The target is a CopG family transcriptional regulator from Alphaproteobacteria, possibly just one domain of it.

Target sequence: MAKKPTTRTETVFYDVVYEDGSQRSNRRVAAALLEGLDGGEDAVKADIARQDREISEKSGMPPLAIKALKRSGKK

Starting antibody Fv, numbered sequentially along each chain: VH: QVQLVQSGAEVKKPGASVKVSCKASGYTFLDKDMHWVRQAPGQRPEWMGWIDVEVGKAKYSQKFQDRVNLTRDTSASTVFMELINLRFEDTAIYYCIRSGPPNPWGQGTLVTVSS VL: EIVLTQSPLSLPVTLGQPASISCRSSQDLRDPLGINKLNWFQQRPGQSPRRLIYKASNRESGVPDRFSGSGSGTDFTLRISRVEAEDIGVYYCMQDLVMPHTFGQGTRLEIK

Predicted structure:
Amino acid sequence: MAKKPTTRTETVFYDVVYEDGSQRSNRRVAAALLEGLDGGEDAVKADIARQDREISEKSGMPPLAIKALKRSGKK
Amino acid sequence: QVQLVQSGAEVKKPGASVKVSCKASGYTFLDKDMHWVRQAPGQRPEWMGWIDVEVGKAKYSQKFQDRVNLTRDTSASTVFMELINLRFEDTAIYYCIRSGPPNPWGQGTLVTVSS
Amino acid sequence: EIVLTQSPLSLPVTLGQPASISCRSSQDLRDPLGINKLNWFQQRPGQSPRRLIYKASNRESGVPDRFSGSGSGTDFTLRISRVEAEDIGVYYCMQDLVMPHTFGQGTRLEIK
């Protein structure tokens, strides 16, 4: 009998607008970041910025500043 | 500035229901969510639940899951907490709390359950 | 459910002296980003609670700098560098890592 594994995370998706006007959709973050008393916006922004820094380290290009966030498909 | 104004104090009998309103102003209502916490006399605060104000979806403490309902009216910028089948131990001050930062609290609503 | 245990439960202090309150969590309070999801609240007599500290060490706006928070993981401390008469009240730690959010038992600060 197989136990249901502890799946790494339930995830939610965000659309991001950067300060240069570029956009990325469906950016993936852990749903756990939305559990706090202060909501998820600051935590999601920090996580997406962390993901962008990891990409920048591999590419050698500086990361873009985030202008706006919206949860994908939230309605 | 941001304000959360709650409905007035209530006295209820055991077995009744109460519905507390929390009217928000000073910010874009759909941008922030709402928590509910109660504090019985001399006790620590106790988290009851949270509502996603934009969507209307809620999560509840398991202790209250069967008796509490959180709703909102987006046209009135108001969140509601309804607690059913009231007991004497439900006597407490009930607070709405906007997600932060900052983390403003409503002024509190005393609910007294008395026979 | 995460249990928070405060000590001491009663804290008499002399005006102008420092005060420290401890909070221990039954679980590590760091979120997936390594942020400690621990808050400190002050409740003055007859008032609703007011947040002093969030993310273990960040002071809420309008909170005097004599209040500071420290710690990580399971052990946290609130420090008041110089207690003033207006600091009388009950202090609670509170975790917001997971719902249900939970509070410590409270520490009653009294001037002796």

Every structure and outcome here is a computed prediction, with nothing measured in a lab.

Is the VH I97F, VL L33V design likely to gain or lose affinity? In the starting design, our baseline, VH I97 grazes target L37, and VL L33 in CDR-L1 rests against target L33, A43 and D47.

Prediction: Likely to lose affinity. VH F97 presses on target L37, but VL H101 loses its packing there, suggesting that the larger ring crowds the site. The shorter VL V33 reaches target A46 and D47 instead of its former patch. Either substitution could be responsible.

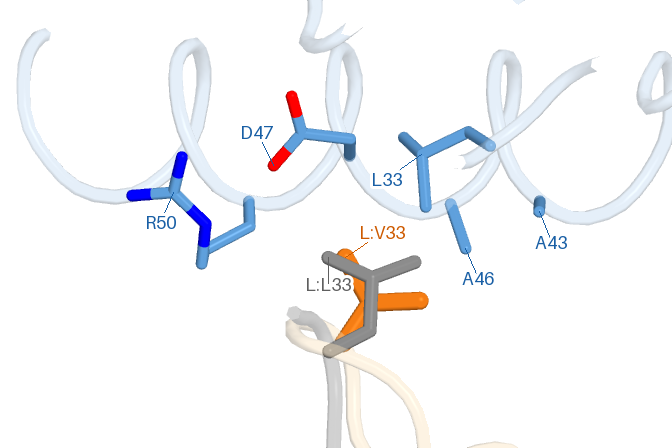
VL L33V beside target L33, A43, A46, D47 and R50, with the old side chain gray, the new one orange and target residues blue. Only one of the repeated predictions is pictured each time, with dashes for its possible hydrogen bonds; the text goes by what most predictions agree on, which may be fewer bonds.

How does VL D31T/M94G/H101S alter the interaction? VL D31 brushes target L33. In CDR-L3, M94 and H101 lie against target L37, and H101 also hydrogen-bonds to the target E35 backbone.

Prediction: The interaction is diminished. None of the new residues keeps a steady contact, and the binding pose shifts. Shrinking the CDR-L3 side chains probably removes part of the pocket around target L37.

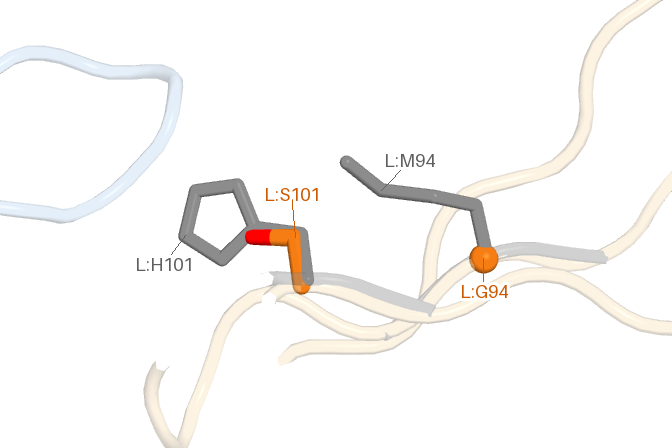
VL H101S and M94G, with the old binder overlaid on the new pose.

Is VH V55I/G100N an upgrade? VH V55 in CDR-H2 leans on target K74, while VH G100 in CDR-H3 only skims target L37 and D38.

Prediction: No, more of a sidegrade. VH N100 hydrogen-bonds to the target D38 backbone, but VH I55 loses touch with the target. The gain and loss may cancel.

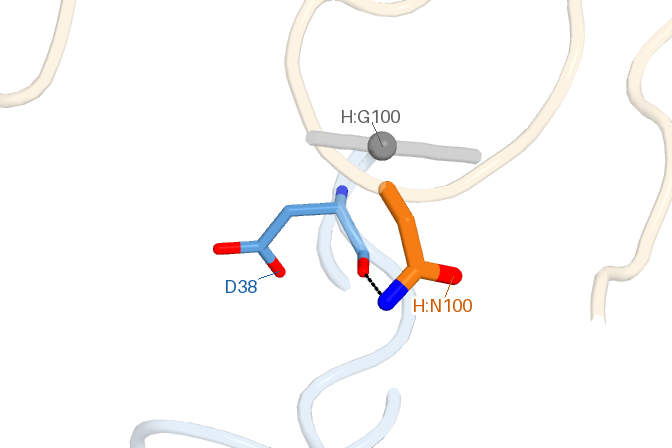
VH G100N with target D38.

Is binding worse or better with VH N103L, VL N36S/H101F? VH N103 and VL H101 both touch target L37, with the histidine also bonding to the target E35 backbone. VL N36 has no stable contact.

Prediction: Neither; about unchanged. VH L103 and VL F101 both lie against target L37. Phenylalanine cannot make the histidine's hydrogen bond, but VL K37 picks up that backbone, which may compensate.

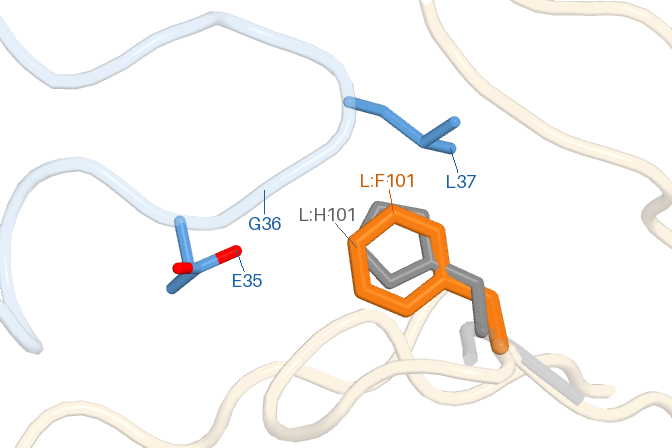
VL H101F with target E35, G36 and L37.

How does VH G100S, VL P32H/D96K rate as a modification? VH G100 sits at the edge of target L37 and D38, and VL P32 touches target L33. VL D96, in CDR-L3, nestles against target G36 and L37 and hydrogen-bonds to the L37 backbone, close to the like-charged D38.

Prediction: Very harmful, most likely. No reliable pose emerges, so contacts cannot explain the result. Lysine might seem a good partner for target D38, but it cannot accept a backbone hydrogen bond as aspartate can.

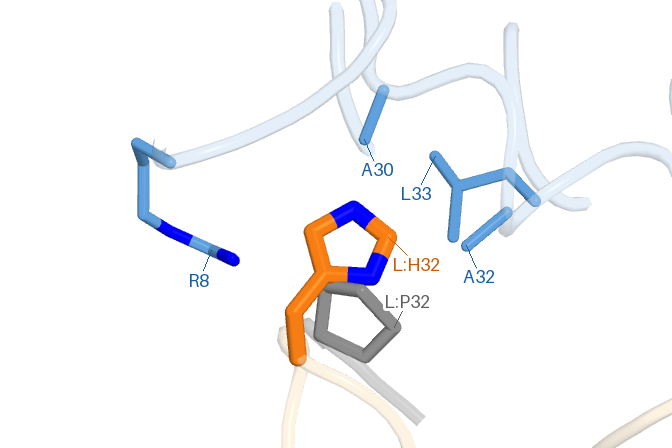
VL P32H overlaid on the baseline pose, near target R8, A30, A32 and L33.

Should VH P101T/N103L, VL D31N gain or lose affinity? VH P101 rests on target D38 and VH N103 on target L37, while VL D31 grazes target L33.

Prediction: Likely neither; affinity probably holds. VH T101 hydrogen-bonds to target D38, and VH L103 stays on target L37. The salt bridge from VH K59 to target E35 disappears, perhaps offsetting the new bond.

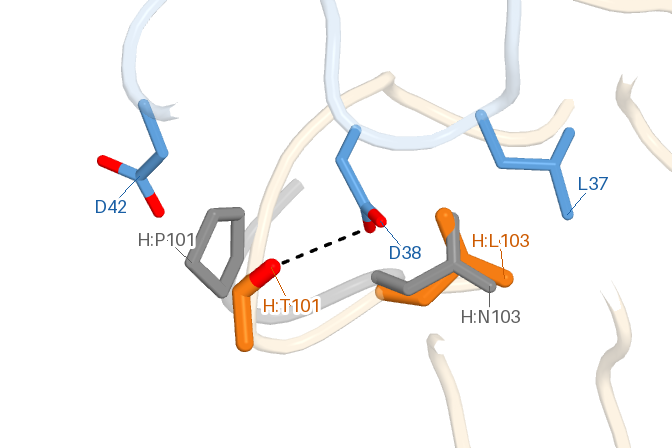
VH N103L and P101T with target L37, D38 and D42.

What does VH P101K/N103L, VL M99L do to the interaction? The VH residues touch target D38 and L37, respectively. VL M99 lies against target E35 and bonds to it through its own backbone.

Prediction: The interaction is enhanced, and this design becomes the baseline. VH K101 still touches target D38 and adds a salt bridge to D42, suiting this acidic stretch. VL L99 keeps the packing on target E35, while VH W50 settles onto target L34 and E35 and VH H35 bonds to the target G36 backbone. Since N103L has appeared in neutral designs, the other substitutions are likelier contributors, though neither is isolated.

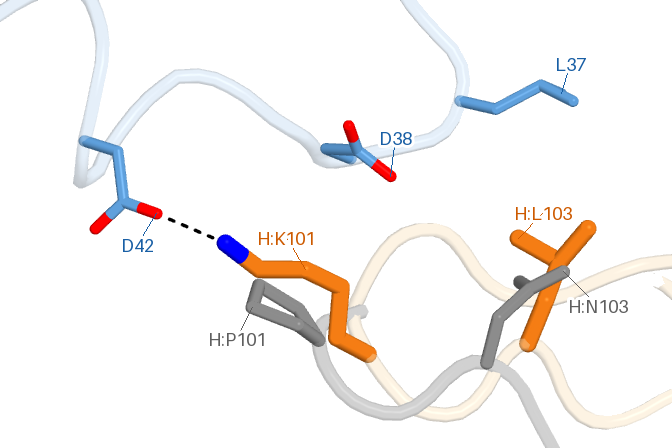
VH P101K and N103L with target L37, D38 and D42.

Is VL D96N/L99R an upgrade? VL D96 holds the target L37 backbone despite the nearby charge of target D38, and VL L99 rests on target E35.

Prediction: No, a steep downgrade. VL R99 forms a salt bridge with target E35, but VL N96 only brushes target G36 to D38. The lost backbone bond may matter more than relief from charge repulsion.

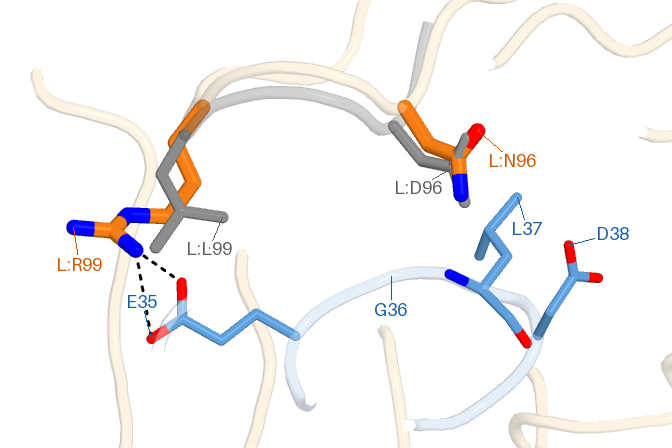
VL D96N and L99R with target E35, G36, L37 and D38.

Is binding worse or better with VH K32Y/E54D/K57R? VH K32 in CDR-H1 makes no steady contact. In CDR-H2, E54 touches target K74 and K57 pairs with target E10.

Prediction: Worse. VH D54 gains a salt bridge to target K74, VH R57 keeps the one to target E10, and VH Y32 finds no partner. These contacts do not explain the decline.

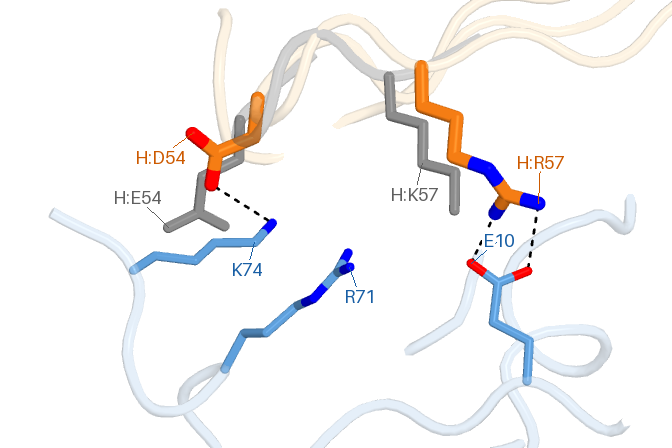
VH E54D and K57R with target E10, R71 and K74.

How would you rate VH S99I, VL L33N/D96N? VH S99 skims target G36 to G39, VL L33 now lies on target A46, D47 and R50, and VL D96 bonds to the target L37 backbone.

Prediction: Very harmful, most likely. VH I99 packs against target L37 and G39, VL N33 hydrogen-bonds to target D47 and R50, and VL N96 bonds to target D38. Yet the bonds from VL 96 and VH H35 to the target backbone vanish, and the new contacts seem to be poor replacements.

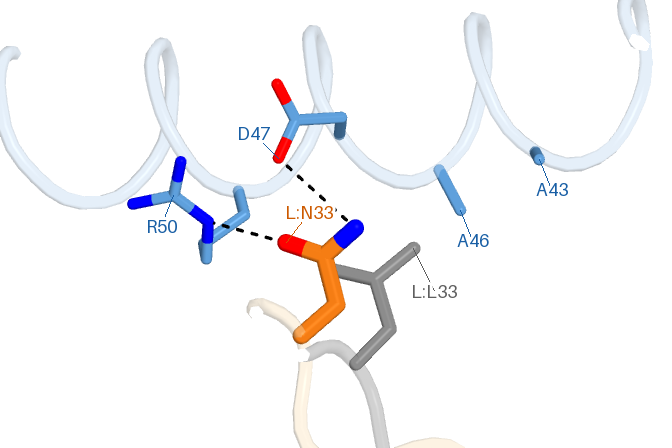
VL L33N with target A43, A46, D47 and R50.

Is VH H35E, VL D96L likely to gain or lose affinity? Both original residues flank target L37, with VH H35 bonding to the backbone of target G36 and VL D96 to that of target L37.

Prediction: Likely to lose a great deal. The complex has no trustworthy pose to inspect. Plausibly, leucine forfeits a hydrogen bond while glutamate brings negative charge to an already acidic loop.

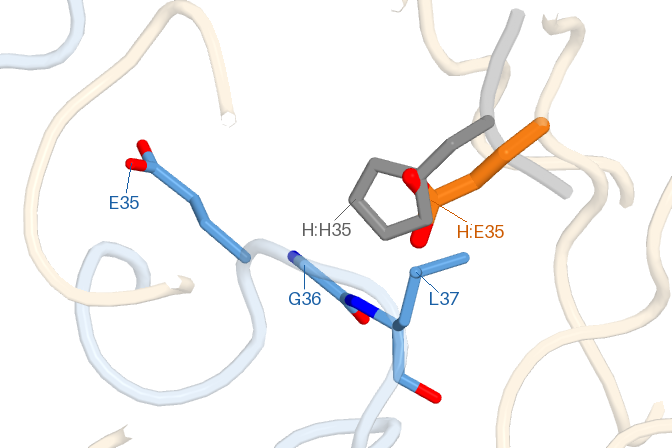
VH H35E with target E35, G36 and L37.

How does VH K32N/H35Y, VL K37H alter the interaction? Neither lysine has a lasting contact, whereas VH H35 touches target L37 and bonds to the target G36 backbone.

Prediction: The interaction is greatly diminished. VH Y35 bonds to the backbone of target E35 and G36, but VH W50 leaves target L34 and E35, and VL R51 loses its salt bridge to target D38. Tyrosine may be too bulky here, although the lysine substitutions could also contribute.

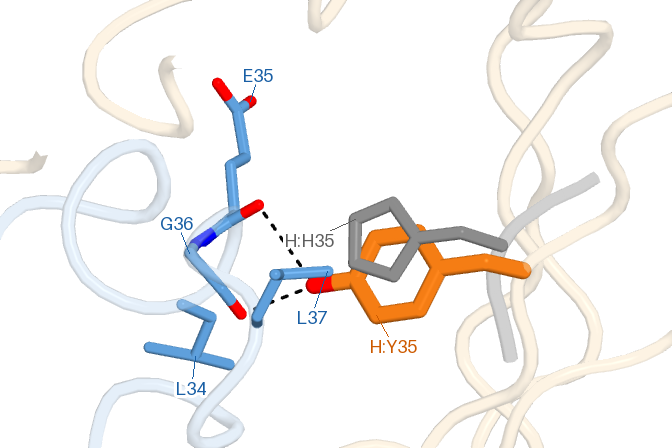
VH H35Y with target L34, E35, G36 and L37.

Is VH D31H/D33G an upgrade? In CDR-H1, D31 has no steady partner and D33 barely reaches target L34.

Prediction: Yes, an upgrade, and it becomes the baseline. VH H31 packs against target E41 and hydrogen-bonds to it, including backbone to backbone, while VH G33 makes no contact. VH E54 and V55 move onto target R71, and VH K101 lets go of target D38 and D42. Removing negative charges probably helps CDR-H1 approach the acidic target.

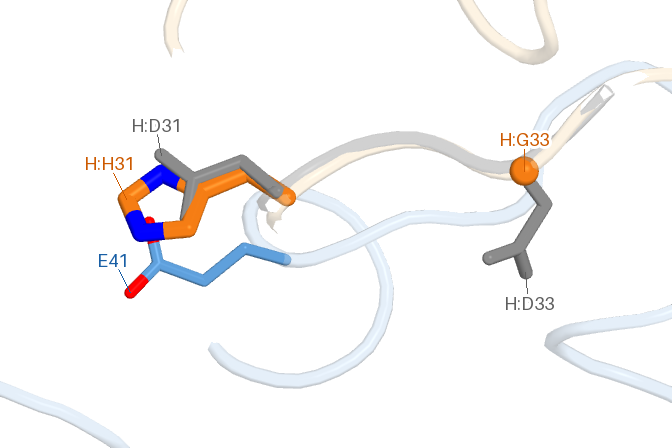
VH D31H and D33G near target E41, with the old binder overlaid on the new pose.

Is binding worse or better with VH S99H/G100D, VL L33I? VH S99 now touches target G39, VH G100 bonds backbone to backbone with target L37, and VL L33 rests on target R50.

Prediction: Much worse. VH H99 contacts target L37 and G39, and VL I33 moves to target A46. VH D100 keeps the backbone bond but puts its charge beside target D38, and VH H31 loses target E41 entirely. Repulsion and added bulk in CDR-H3 are the likely causes.

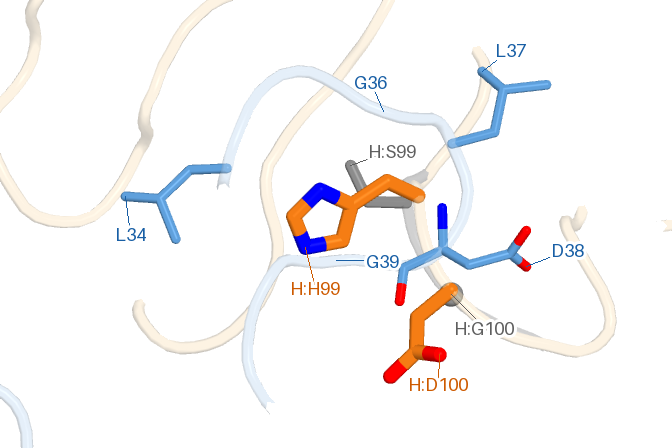
VH S99H and G100D near target L34 and G36 to G39, with the old binder overlaid on the new pose.

How does VH L30F/K32Y/E54D rate? VH L30 has no stable contact, VH K32 now pairs with target D42, and VH E54 touches target R71 and bonds to its backbone.

Prediction: Beneficial, most likely, making this the baseline. VH Y32 lies on target G40, where the lack of a side chain leaves room for a ring. VH D54 stays on target R71 and adds a salt bridge and backbone bond to target K74, which VH F30 grazes. VH S99 and G100 both bond to the target G39 backbone. K32Y/E54D fared worse earlier alongside K57R, so their value seems to depend on the surrounding residues.

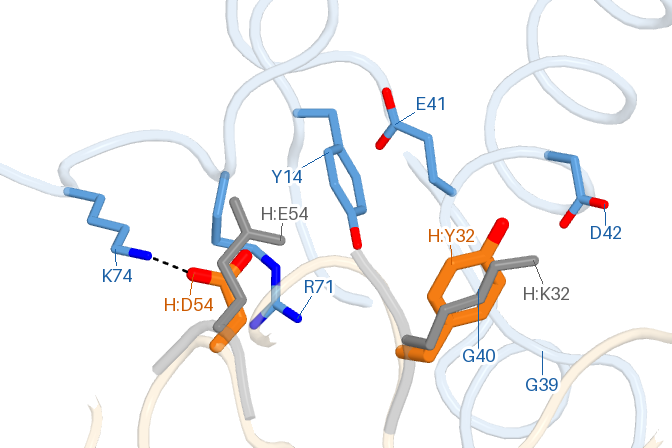
VH E54D and K32Y with target Y14, G39 to D42, R71 and K74.

Should VH H31Y, VL D96M gain or lose affinity? VH H31 packs on target E41 and shares a backbone bond with it. VL D96 still holds target G36 and L37.

Prediction: Likely to lose a great deal. VH Y31 preserves the contacts with target E41, whereas VL M96 touches only target L37, without the hydrogen bond. That makes D96M the stronger suspect.

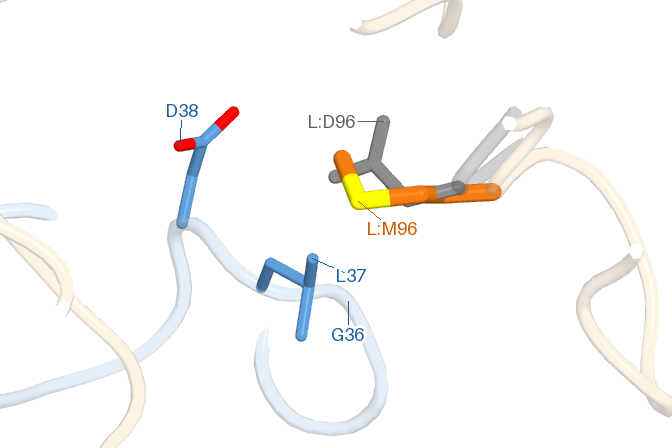
VL D96M with target G36, L37 and D38.

What does VH F30I, VL L33F/D96L do to the interaction? VH F30 brushes target K74, VL L33 touches target R50, and VL D96 bonds to the target L37 backbone.

Prediction: The interaction is sharply diminished. VH I30 and VL F33 make no steady contact, and VL L96 merely rests against target L37. Again, hydrophobic packing seems unable to replace the aspartate's bond.

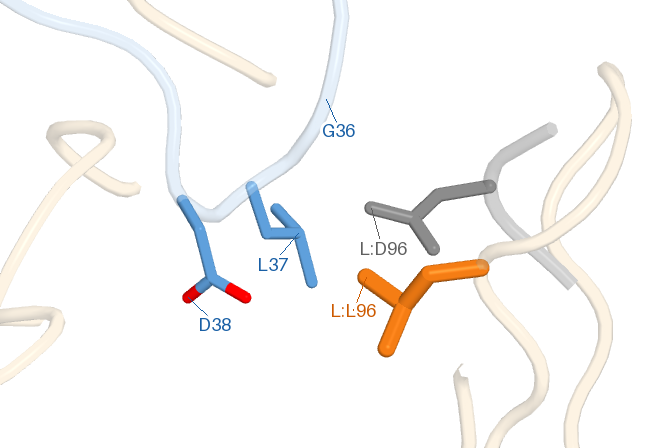
VL D96L with target G36, L37 and D38.

The best design overall carries VH L30F/D31H/K32Y/D33G/E54D/P101K/N103L and VL M99L. It is predicted to bind far better than the start, with a confidently modelled interface.

Final sequence: VH: QVQLVQSGAEVKKPGASVKVSCKASGYTFFHYGMHWVRQAPGQRPEWMGWIDVDVGKAKYSQKFQDRVNLTRDTSASTVFMELINLRFEDTAIYYCIRSGKPLPWGQGTLVTVSS VL: EIVLTQSPLSLPVTLGQPASISCRSSQDLRDPLGINKLNWFQQRPGQSPRRLIYKASNRESGVPDRFSGSGSGTDFTLRISRVEAEDIGVYYCMQDLVLPHTFGQGTRLEIK

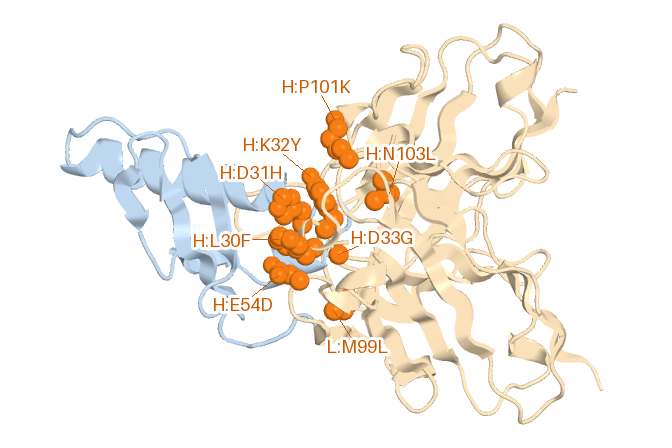
The final complex, with the target pale blue, the binder pale orange and side chains that differ from the start as orange spheres.

The predictions favor a binder that encloses target L37 and hydrogen-bonds to the backbone around it. VH L103, VL F41 and VL M94 supply hydrophobic walls, while VH H35, VH W50, VL D96 and VL H101 bond to the backbone from target L34 to L37. Aspartate at VL 96 appears especially important: every design replacing it fares far worse, although it is never changed alone.

Small residues at VH 99 and 100 suit the close approach to target G39. In CDR-H1, the predictions favor histidine at 31 against target E41, tyrosine at 32 over target G40, and glycine in place of aspartate at 33. Around the rim, they favor complementary charges: VH D52 and D54 for target R71 and K74, VH K57 and K59 for target E10 and E35, and VL R51 for target D38.

They disfavor hollowing out the pocket for target L37, putting a bulky or acidic residue at VH 35, adding negative charge to CDR-H3 beside target D38, and giving up the backbone bonds of VH H35 or VL D96 for new contacts elsewhere.